# A two-helix minibinder against NusB

Target, the transcription antitermination protein NusB from an Acholeplasmataceae bacterium: MKRTNSRIMAMIVLYNYEITNEINIKSIEEMIDDNDFAYDKDFTSALIKGILENTEEIDYIISTNLENYTIDRLSYIDRNLIRIGVFEMMKTDTPKNIIINEIIEISKIFTEISGYQTSKFNNALLDKIAQRIYDGK

Starting binder, 67 residues: ERRRRRRRRRRRDSGDLRERLRRIYRVFKEILRLMQRAEDDDDGGSEEDAAELRRLRREFRELVDEP

Structure prediction before any mutation:
């Protein structure tokens, strides 16, 4: 799944950016150095660039659809995964159902722990945001 | 506990951060490897691989939750 892997790469690069304030995609790619992990470098770069250029708008949408929860209380992995989904819904022609399904599958892998279904929370948030984005069209 | 505030940051930012990121990426890489193996092999979801993936996902979450 080249597109899914591209989103996963964007997620970890944006996580790294939260921690280091540097975009280190090449360094991360070299550390992973996995011949079986195929991803679309152009798509990953477009996601990262698009999110960084539109962070205020994206974070505003996320913040206004969270209840009793601020965006800075989301883990770095969770918030950046949601940012990817929101960016794609706002700025690309990828169908929303594909976007949400992809983000939630990644969430199930990387954000869930025993006893708490983070992916269920993230799904509800993305559904709510999608209603807001697509109802205005 | 009272040591969690000290973990917030010891201002030893380059060494500790670099080591933590290395651990995160090692776990991340192994998760990707197991995901790819399961995708390539429909009934290759061996119980050993599933157990290892669960362990790695828990470790990944613990490593990334404490910035």
């Amino acid at each position: 799944m080249k597109r899914t892997n591209s989103r996963i790469m964007a997620m970890i690069v944006l996580y790294n950016y939260e921690i280091t304030n540097e975009i280190n995609i090449k360094s991360i790619e070299e550390m992973i150095d996995d011949n079986d992990f195929a991803y679309d470098k152009d798509f990953t770069s477009a996601l990262i660039k698009g999110i960084l250029e539109n962070t205020e708008e994206i974070d505003y949408i996320i913040s206004t659809n969270l209840e009793n929860y601020t965006i800075d209380r989301l883990s770095y992995i969770d918030r950046n995964l949601i940012r990817i989904g929101v960016f794609e819904m706002m700025k690309t022609d990828t169908p929303k159902n594909i976007i949400i399904n992809e983000i939630i599958e990644i969430s199930k892998i990387f954000t869930e722990i025993s006893g708490y279904q983070t992916s269920k929370f993230n799904n509800a948030l993305l559904d709510k945001i999608a209603q807001r984005i697509y109802d205005g069209k | 506990e009272r040591r969690r505030r000290r973990r917030r940051r010891r201002r030893r930012d380059s060494g500790d951060l670099r080591e933590r990121l290395r651990r995160i990426y090692r776990v991340f890489k192994e998760i990707l490897r197991l995901m790819q193996r399961a995708e390539d092999d429909d009934d290759g979801g061996s119980e050993e691989d599933a157990a290892e993936l669960r362990r790695l996902r828990r470790e990944f979450r613990e490593l990334v939750d404490e910035p």

The site is a largely helical surface of NusB, with hydrophobic residues such as I8, I12, I32, I77 and F110 alongside polar ones such as N16, D34 and E105. The binder lays two helices across it. Each step mutates the current lead, the best design up to that point. All structures and outcomes are computed predictions, with no experimental confirmation.

## Helix 1 and the C-terminal end

Step 1 makes E39M and P67V, and the binder is now predicted to bind far less readily. E39 originally rests against target M1, while the terminal P67 has no lasting partner. The mutant cannot be placed reliably on NusB, so its contacts offer no explanation.

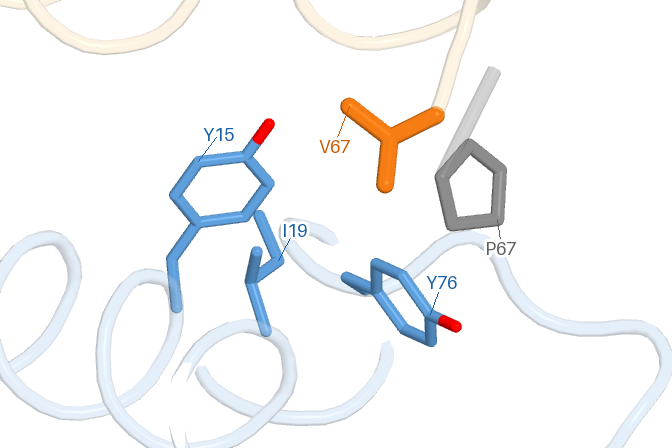
P67V near target Y15, I19 and Y76, with the old side chain gray, the new one orange and target residues blue. Here and below, any dashes link polar atoms that lie close in one sampled model; only those that persist from model to model count as bonds in the text.

Step 2, L32F with Q36N, is a large predicted setback. In the lead, L32 sits against target I32 and F37, and Q36 against target D36. No dependable binding geometry emerges afterwards. Phenylalanine may fit the leucine's space poorly, though the shorter amide could also contribute.

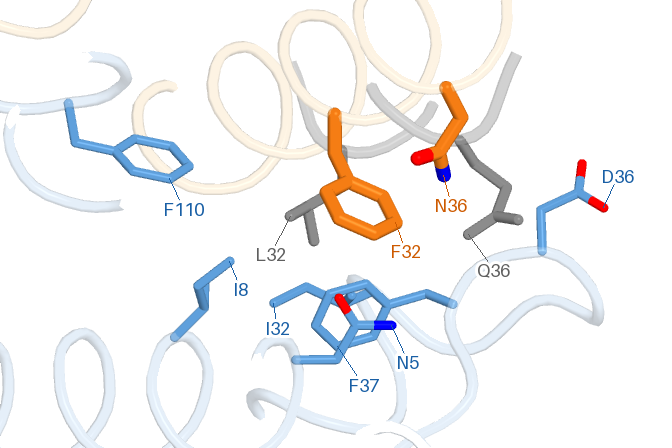
L32F and Q36N near target I32, D36 and F37.

Introducing F28W, E39F and V64K in step 3 is expected to lower binding sharply. F28 normally nestles among target I8, I12, I32 and F110, and V64 meets target Y15 and I77. The mutant's placement is uncertain. A larger ring in the first patch and a charge in the second are both plausible liabilities.

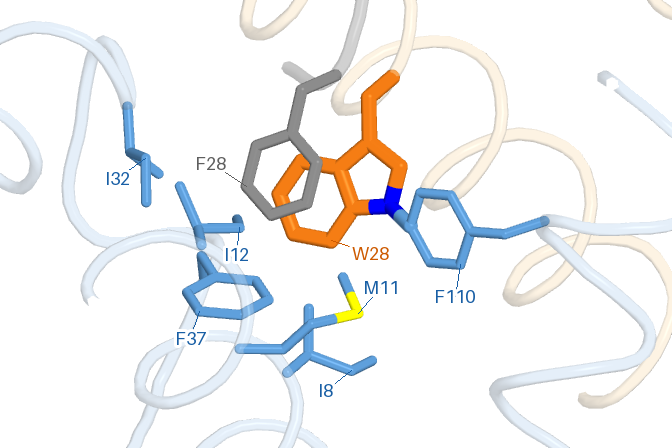
F28W among target I8, I12, I32 and F110.

In step 4, the modelled consequence of Y25L, F28Y and L32M is greatly weakened binding. Leucine cannot make the hydrogen bond from Y25 to target N16, and F28Y brings a hydroxyl to a hydrophobic position. Without a reliable structure, these remain possible causes.

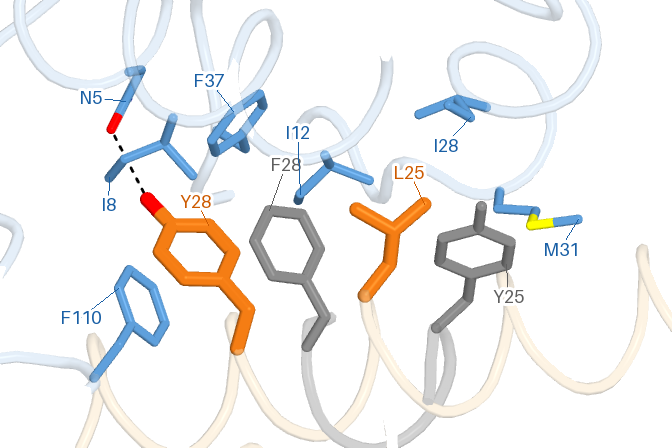
F28Y and Y25L near target I8, I12, I28 and M31.

## Helix 2 and the target loop after F110

Following E19A, L53Y and R61I in step 5, NusB is predicted to be bound better than by the current lead. R61 gives up a hydrogen bond to target S75 and a salt bridge to target D78, while I61 lies along target F110, T111, E112 and I113. Y53 grazes target I109, R57 gains a hydrogen bond to the target E112 backbone, and R58 meets target I113. Binder position 19 stays off the interface. A closer fit along the loop may outweigh the lost polar bonds. All three mutations are carried forward.

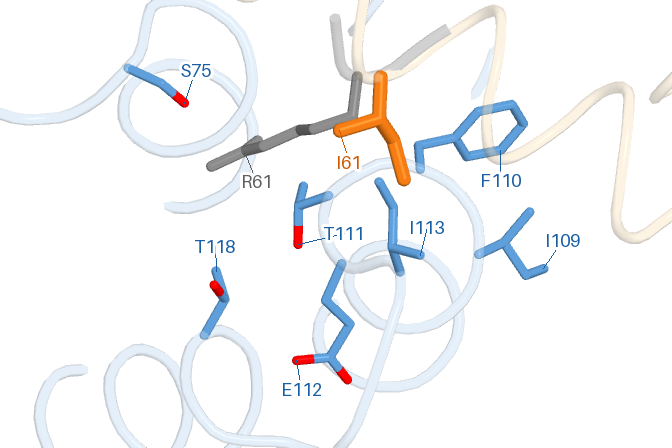
R61I beside target S75, F110, T111, E112 and I113.

## Contacts along both helices

Step 6 makes R2E, L32V and Q36K, and the binder is expected to bind far less readily. V32 keeps target F37 but no longer reaches target I32, K36 still meets target D36, and position 2 stays clear. R57 and F60 also lose their packing against target I109 and I77, respectively. Valine may be too short here.

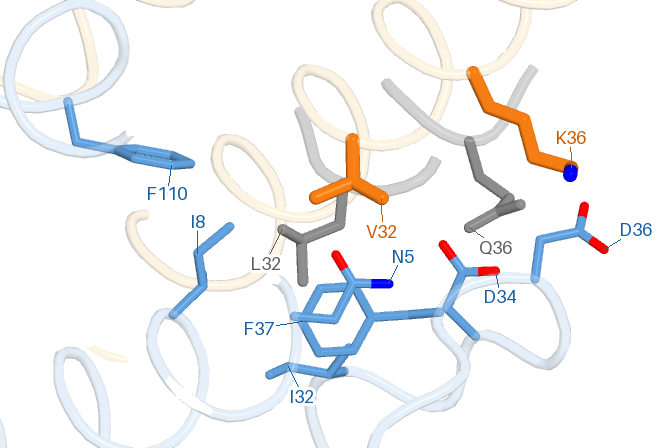
L32V and Q36K near target I32, D36 and F37.

Step 7, combining L17I, R37I and E39K, is computed to be roughly neutral. I17 meets target I19, which leucine only brushes, binder position 37 has no partner, and K39 skims target M1. These small changes at the edge are not retained.

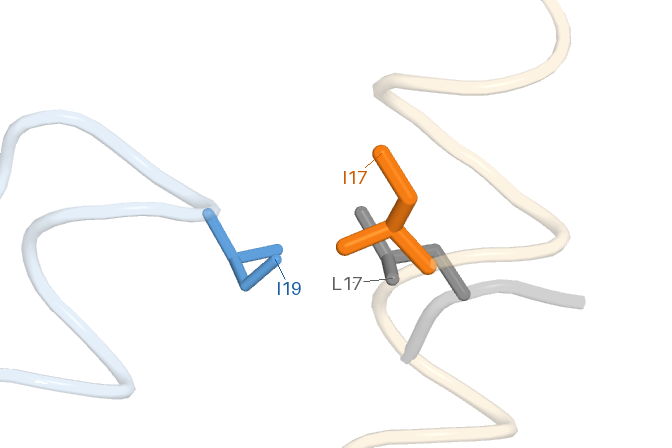
L17I beside target I19.

Introducing R57Q, F60L and D65T in step 8 greatly lowers predicted binding. In the lead, R57 hydrogen-bonds to the backbone of target K108, I109 and E112, F60 contacts target I12, I77 and F110, and D65 grazes target S75. The mutant has no trustworthy placement, perhaps because two well-connected side chains shrink at once.

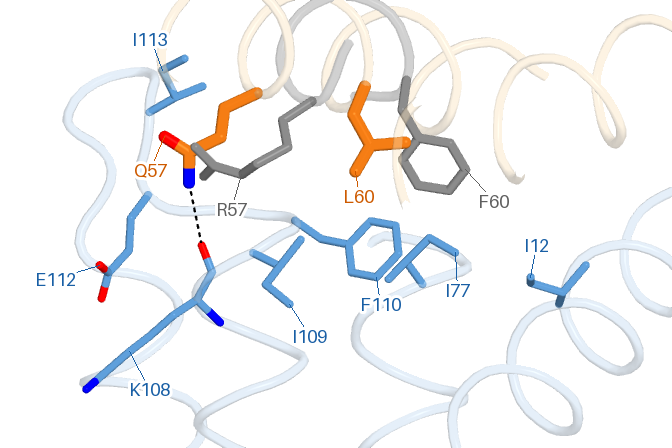
R57Q and F60L near target I12, I77, K108, I109, F110 and E112.

In step 9, Y25L, R33H and E39Y result in much weaker modelled binding. L25 keeps target I12 and M31 and adds target I32, but loses target I28 and the hydrogen bond to target N16. H33 drops the salt bridge to target D34, and Y39 finds no partner. The binder shifts, possibly for lack of those polar anchors.

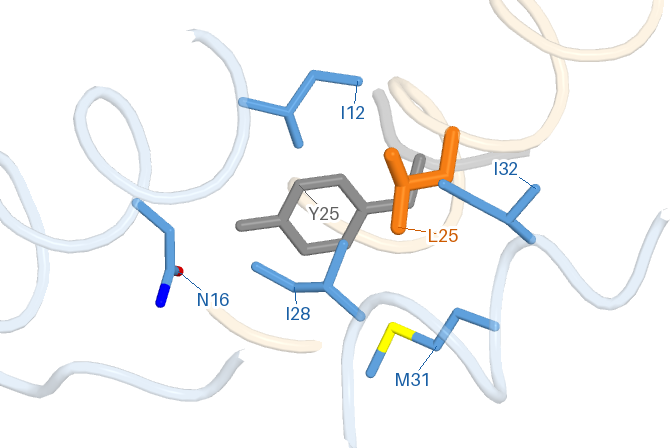
Y25L near target I12, N16, I28, M31 and I32.

Following K29R and V64T in step 10, the target is expected to be bound better than by the current lead. Binder position 29 moves its contact from target I32 to M31. T64, close to valine in shape but more polar, keeps target Y15 and I77. These modest changes do not show which mutation helps, and both enter the lead.

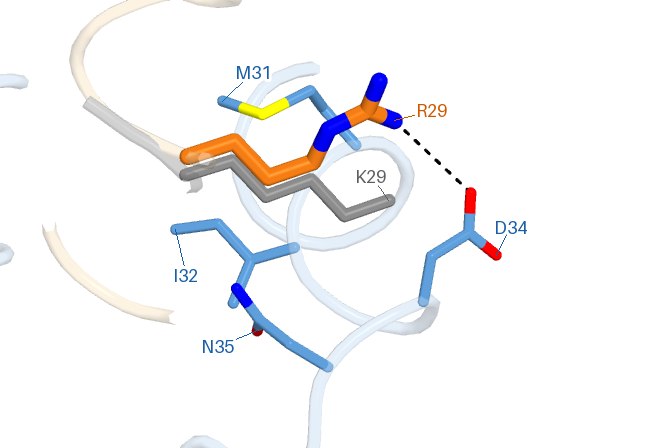
K29R near target M31, I32 and D34.

With L32I, R33T and F60V in step 11, the binder is predicted to bind far less readily. Beforehand, L32 contacts target I32 and F37, R33 brushes target D34, and F60 spans target I12, I77 and F110. No reliable complex results. The β-branched replacements may fill the hydrophobic spaces poorly.

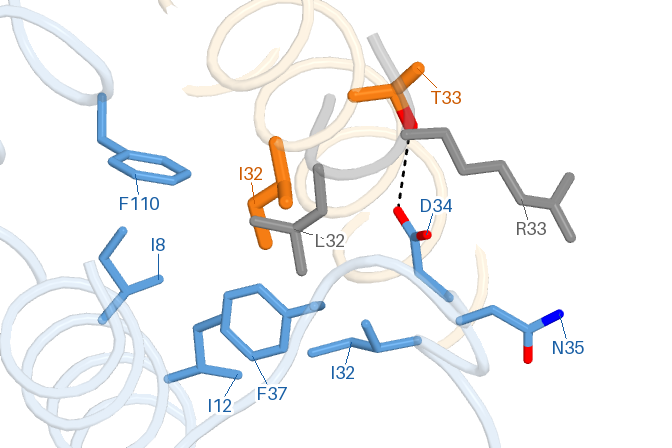
L32I and R33T near target I32, D34 and F37.

Step 12, R20I with P67L, is a large computed setback. Binder position 20 stays off the target, while position 67 trades a glancing contact with target Y76 for packing against target I19. The binder moves, with F28 leaving target I8 and I32 for Y15, and L32 also losing target I32. The new terminal contact may come at the expense of the central fit.

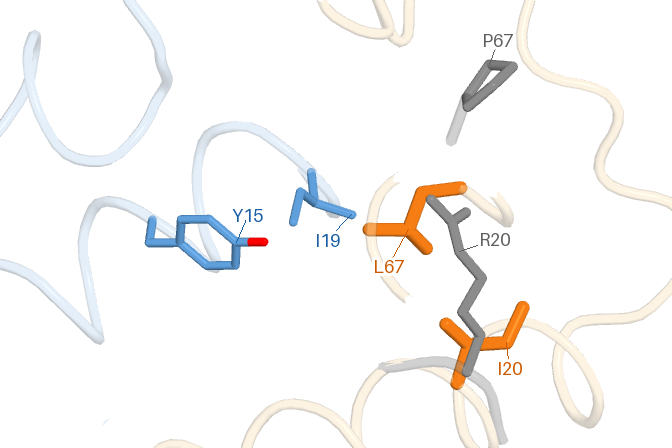
P67L and R20I with target Y15 and I19, the old binder overlaid on the new pose.

Introducing L17M, I24V and L32W in step 13 lowers predicted binding. M17 and V24 keep their target partners, I19 and Y15. W32 retains target F37 but exchanges target I32 for the polar N5, and Y25 loses its packing against target N16. The bulky indole may suit this spot less well than leucine.

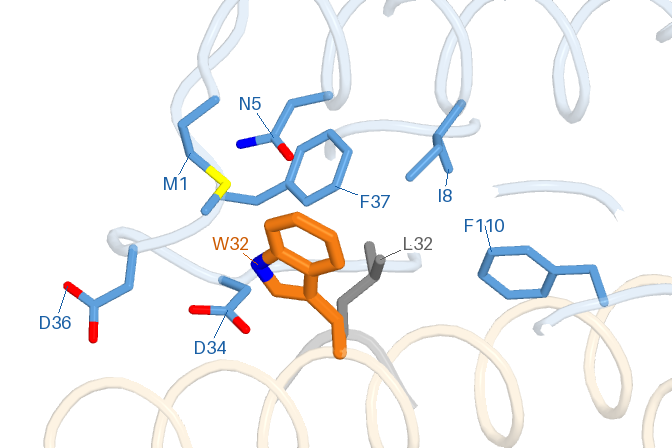
L32W near target N5, I8 and F37.

In step 14, the expected consequence of L21Q, R29S and I61E is much weaker binding. Q21 turns a light contact with target N16 into a hydrogen bond, and S29 meets target I32 instead of M31. E61 keeps only target I113, losing F110, T111 and E112. A carboxylate is plausibly a poor match for a partly hydrophobic stretch that already carries a glutamate.

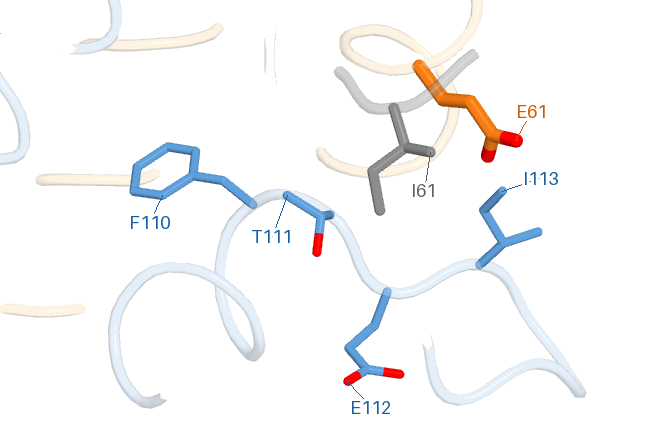
I61E beside target F110, T111, E112 and I113.

Following L32V, R57Q and L63F in step 15, NusB is predicted to be bound far worse than by the current lead. V32 again loses target I32. Q57 still bonds to the backbone of target K108 and I109, but loses the bond to target E112 and the packing against target I109. F63 only brushes target Y15, as leucine does. Shorter reach at positions 32 and 57 is a likely cause.

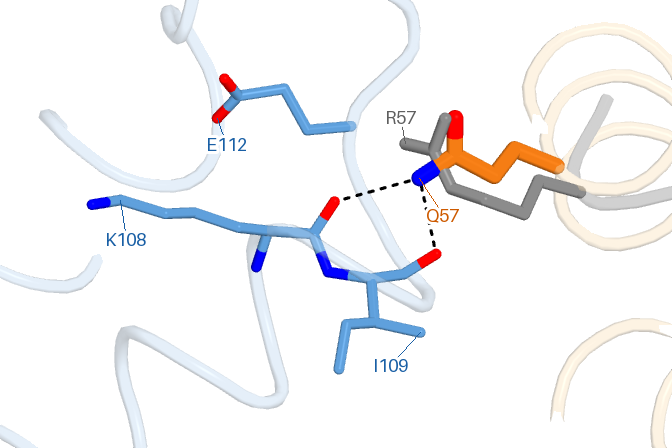
R57Q beside target K108, I109 and E112.

## The periphery and the surface around target I109

Step 16 makes R6K and R22N, and the binder is expected to bind about as before. Neither arginine has a consistent target partner, and of the replacements only N22 grazes the target, at M31. The lead is unchanged.

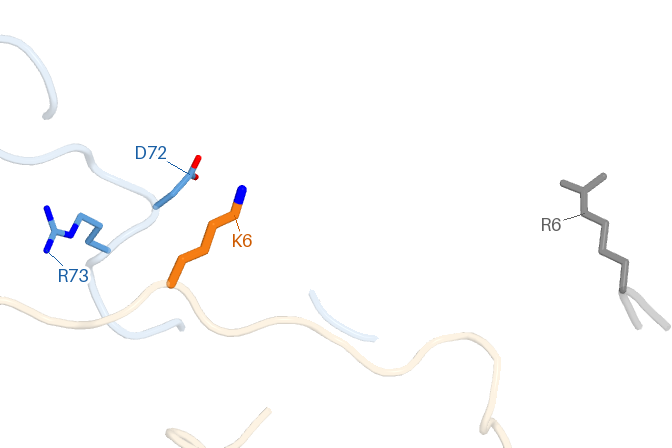
R6K with target D72 and R73, the old binder overlaid on the new pose.

Step 17, combining R20I, L63F and D65E, is a large predicted setback. I20 stays off the target, F63 keeps a faint contact with target Y15, and E65 skims target T111 as well as S75. The contacts do not explain the loss.

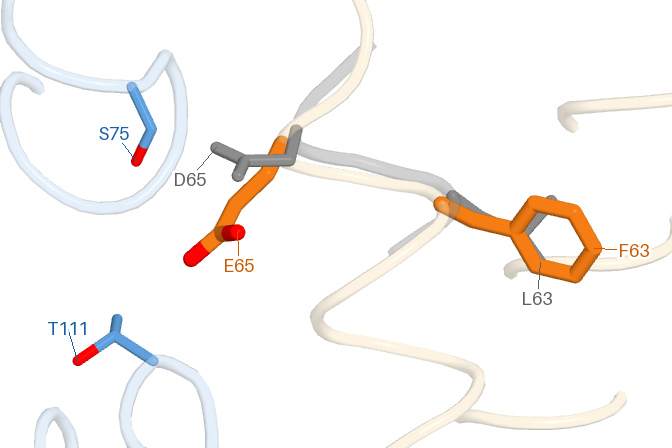
D65E and L63F with target S75 and T111.

Introducing R4A, M35V and E39K in step 18 raises predicted binding. Position 4 remains uninvolved, V35 keeps target I109, and position 39 leaves target M1 to form a salt bridge with target E105. Y53 gains hydrogen bonds to the backbone of target K108 and I109, and L32 reaches target I8. Meanwhile R57 loses its bond to target I109, and I61 its contact with target E112. The charge pairing may help, but E39K also appears in the neutral step 7 without that bridge, so any benefit seems to depend on context. All three mutations are kept.

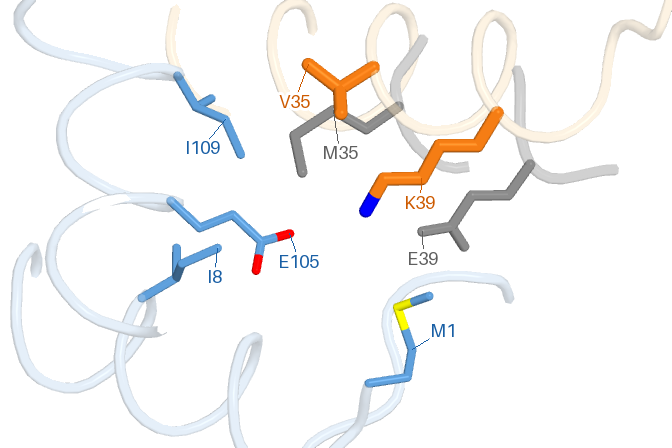
M35V and E39K near target M1, I8, E105 and I109.

In step 19, I31F, D65G and P67V greatly weaken modelled binding. In the lead, I31 lies against target F110, while D65 and P67 make only light contacts. The mutant cannot be positioned with confidence. Crowding at target F110 or a helix end loosened by glycine could be responsible.

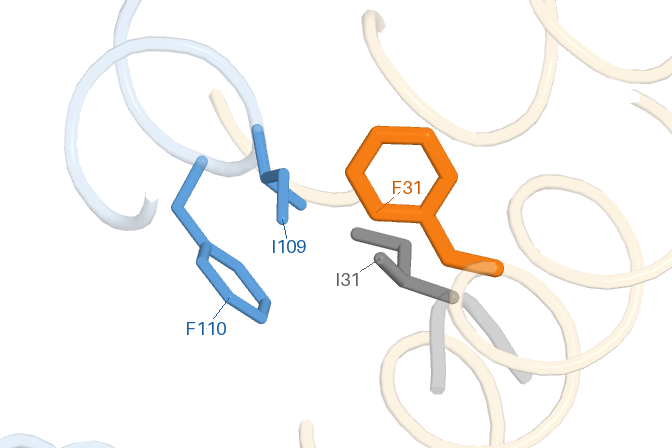
I31F beside target I109 and F110.

## The interface as a whole

The best design comes from step 18. It carries R4A, E19A, K29R, M35V, E39K, L53Y, R61I and V64T, has a confidently modelled interface, and is predicted to bind far better than the start.

Final binder: ERRARRRRRRRRDSGDLRARLRRIYRVFREILRLVQRAKDDDDGGSEEDAAEYRRLRREFIELTDEP

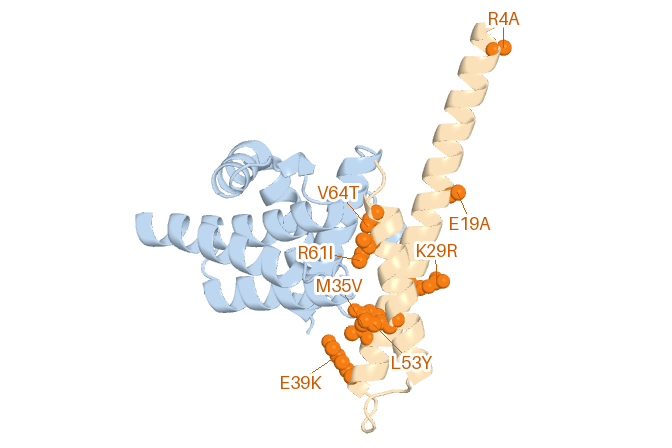
The final complex, with NusB pale blue, the binder pale orange and side chains that differ from the start as orange spheres.

Because every step combines mutations, preferences at single positions are inferences. The predictions favor a hydrophobic center of binder F28, I31, L32 and F60, covering target I8, I12, I32, F37, I77 and F110. Next to it, they favor an aliphatic side chain at binder position 61 against target F110, T111 and I113, and small β-branched residues at 35 and 64.

Around that center, the favored side chains combine reach with polar bonding. Binder Y25 bonds to target N16, R29 to the target M31 backbone, and Y53 and R57 between them to the backbone of target K108, I109 and E112. Positive charges at binder positions 33 and 39 pair with target D34 and E105.

The predictions argue against resizing or reshaping the central side chains, especially L32, where every replacement belongs to a poorer design. They also disfavor designs that shorten Y25 or R57, put an acid at position 61, or replace P67 with valine or leucine.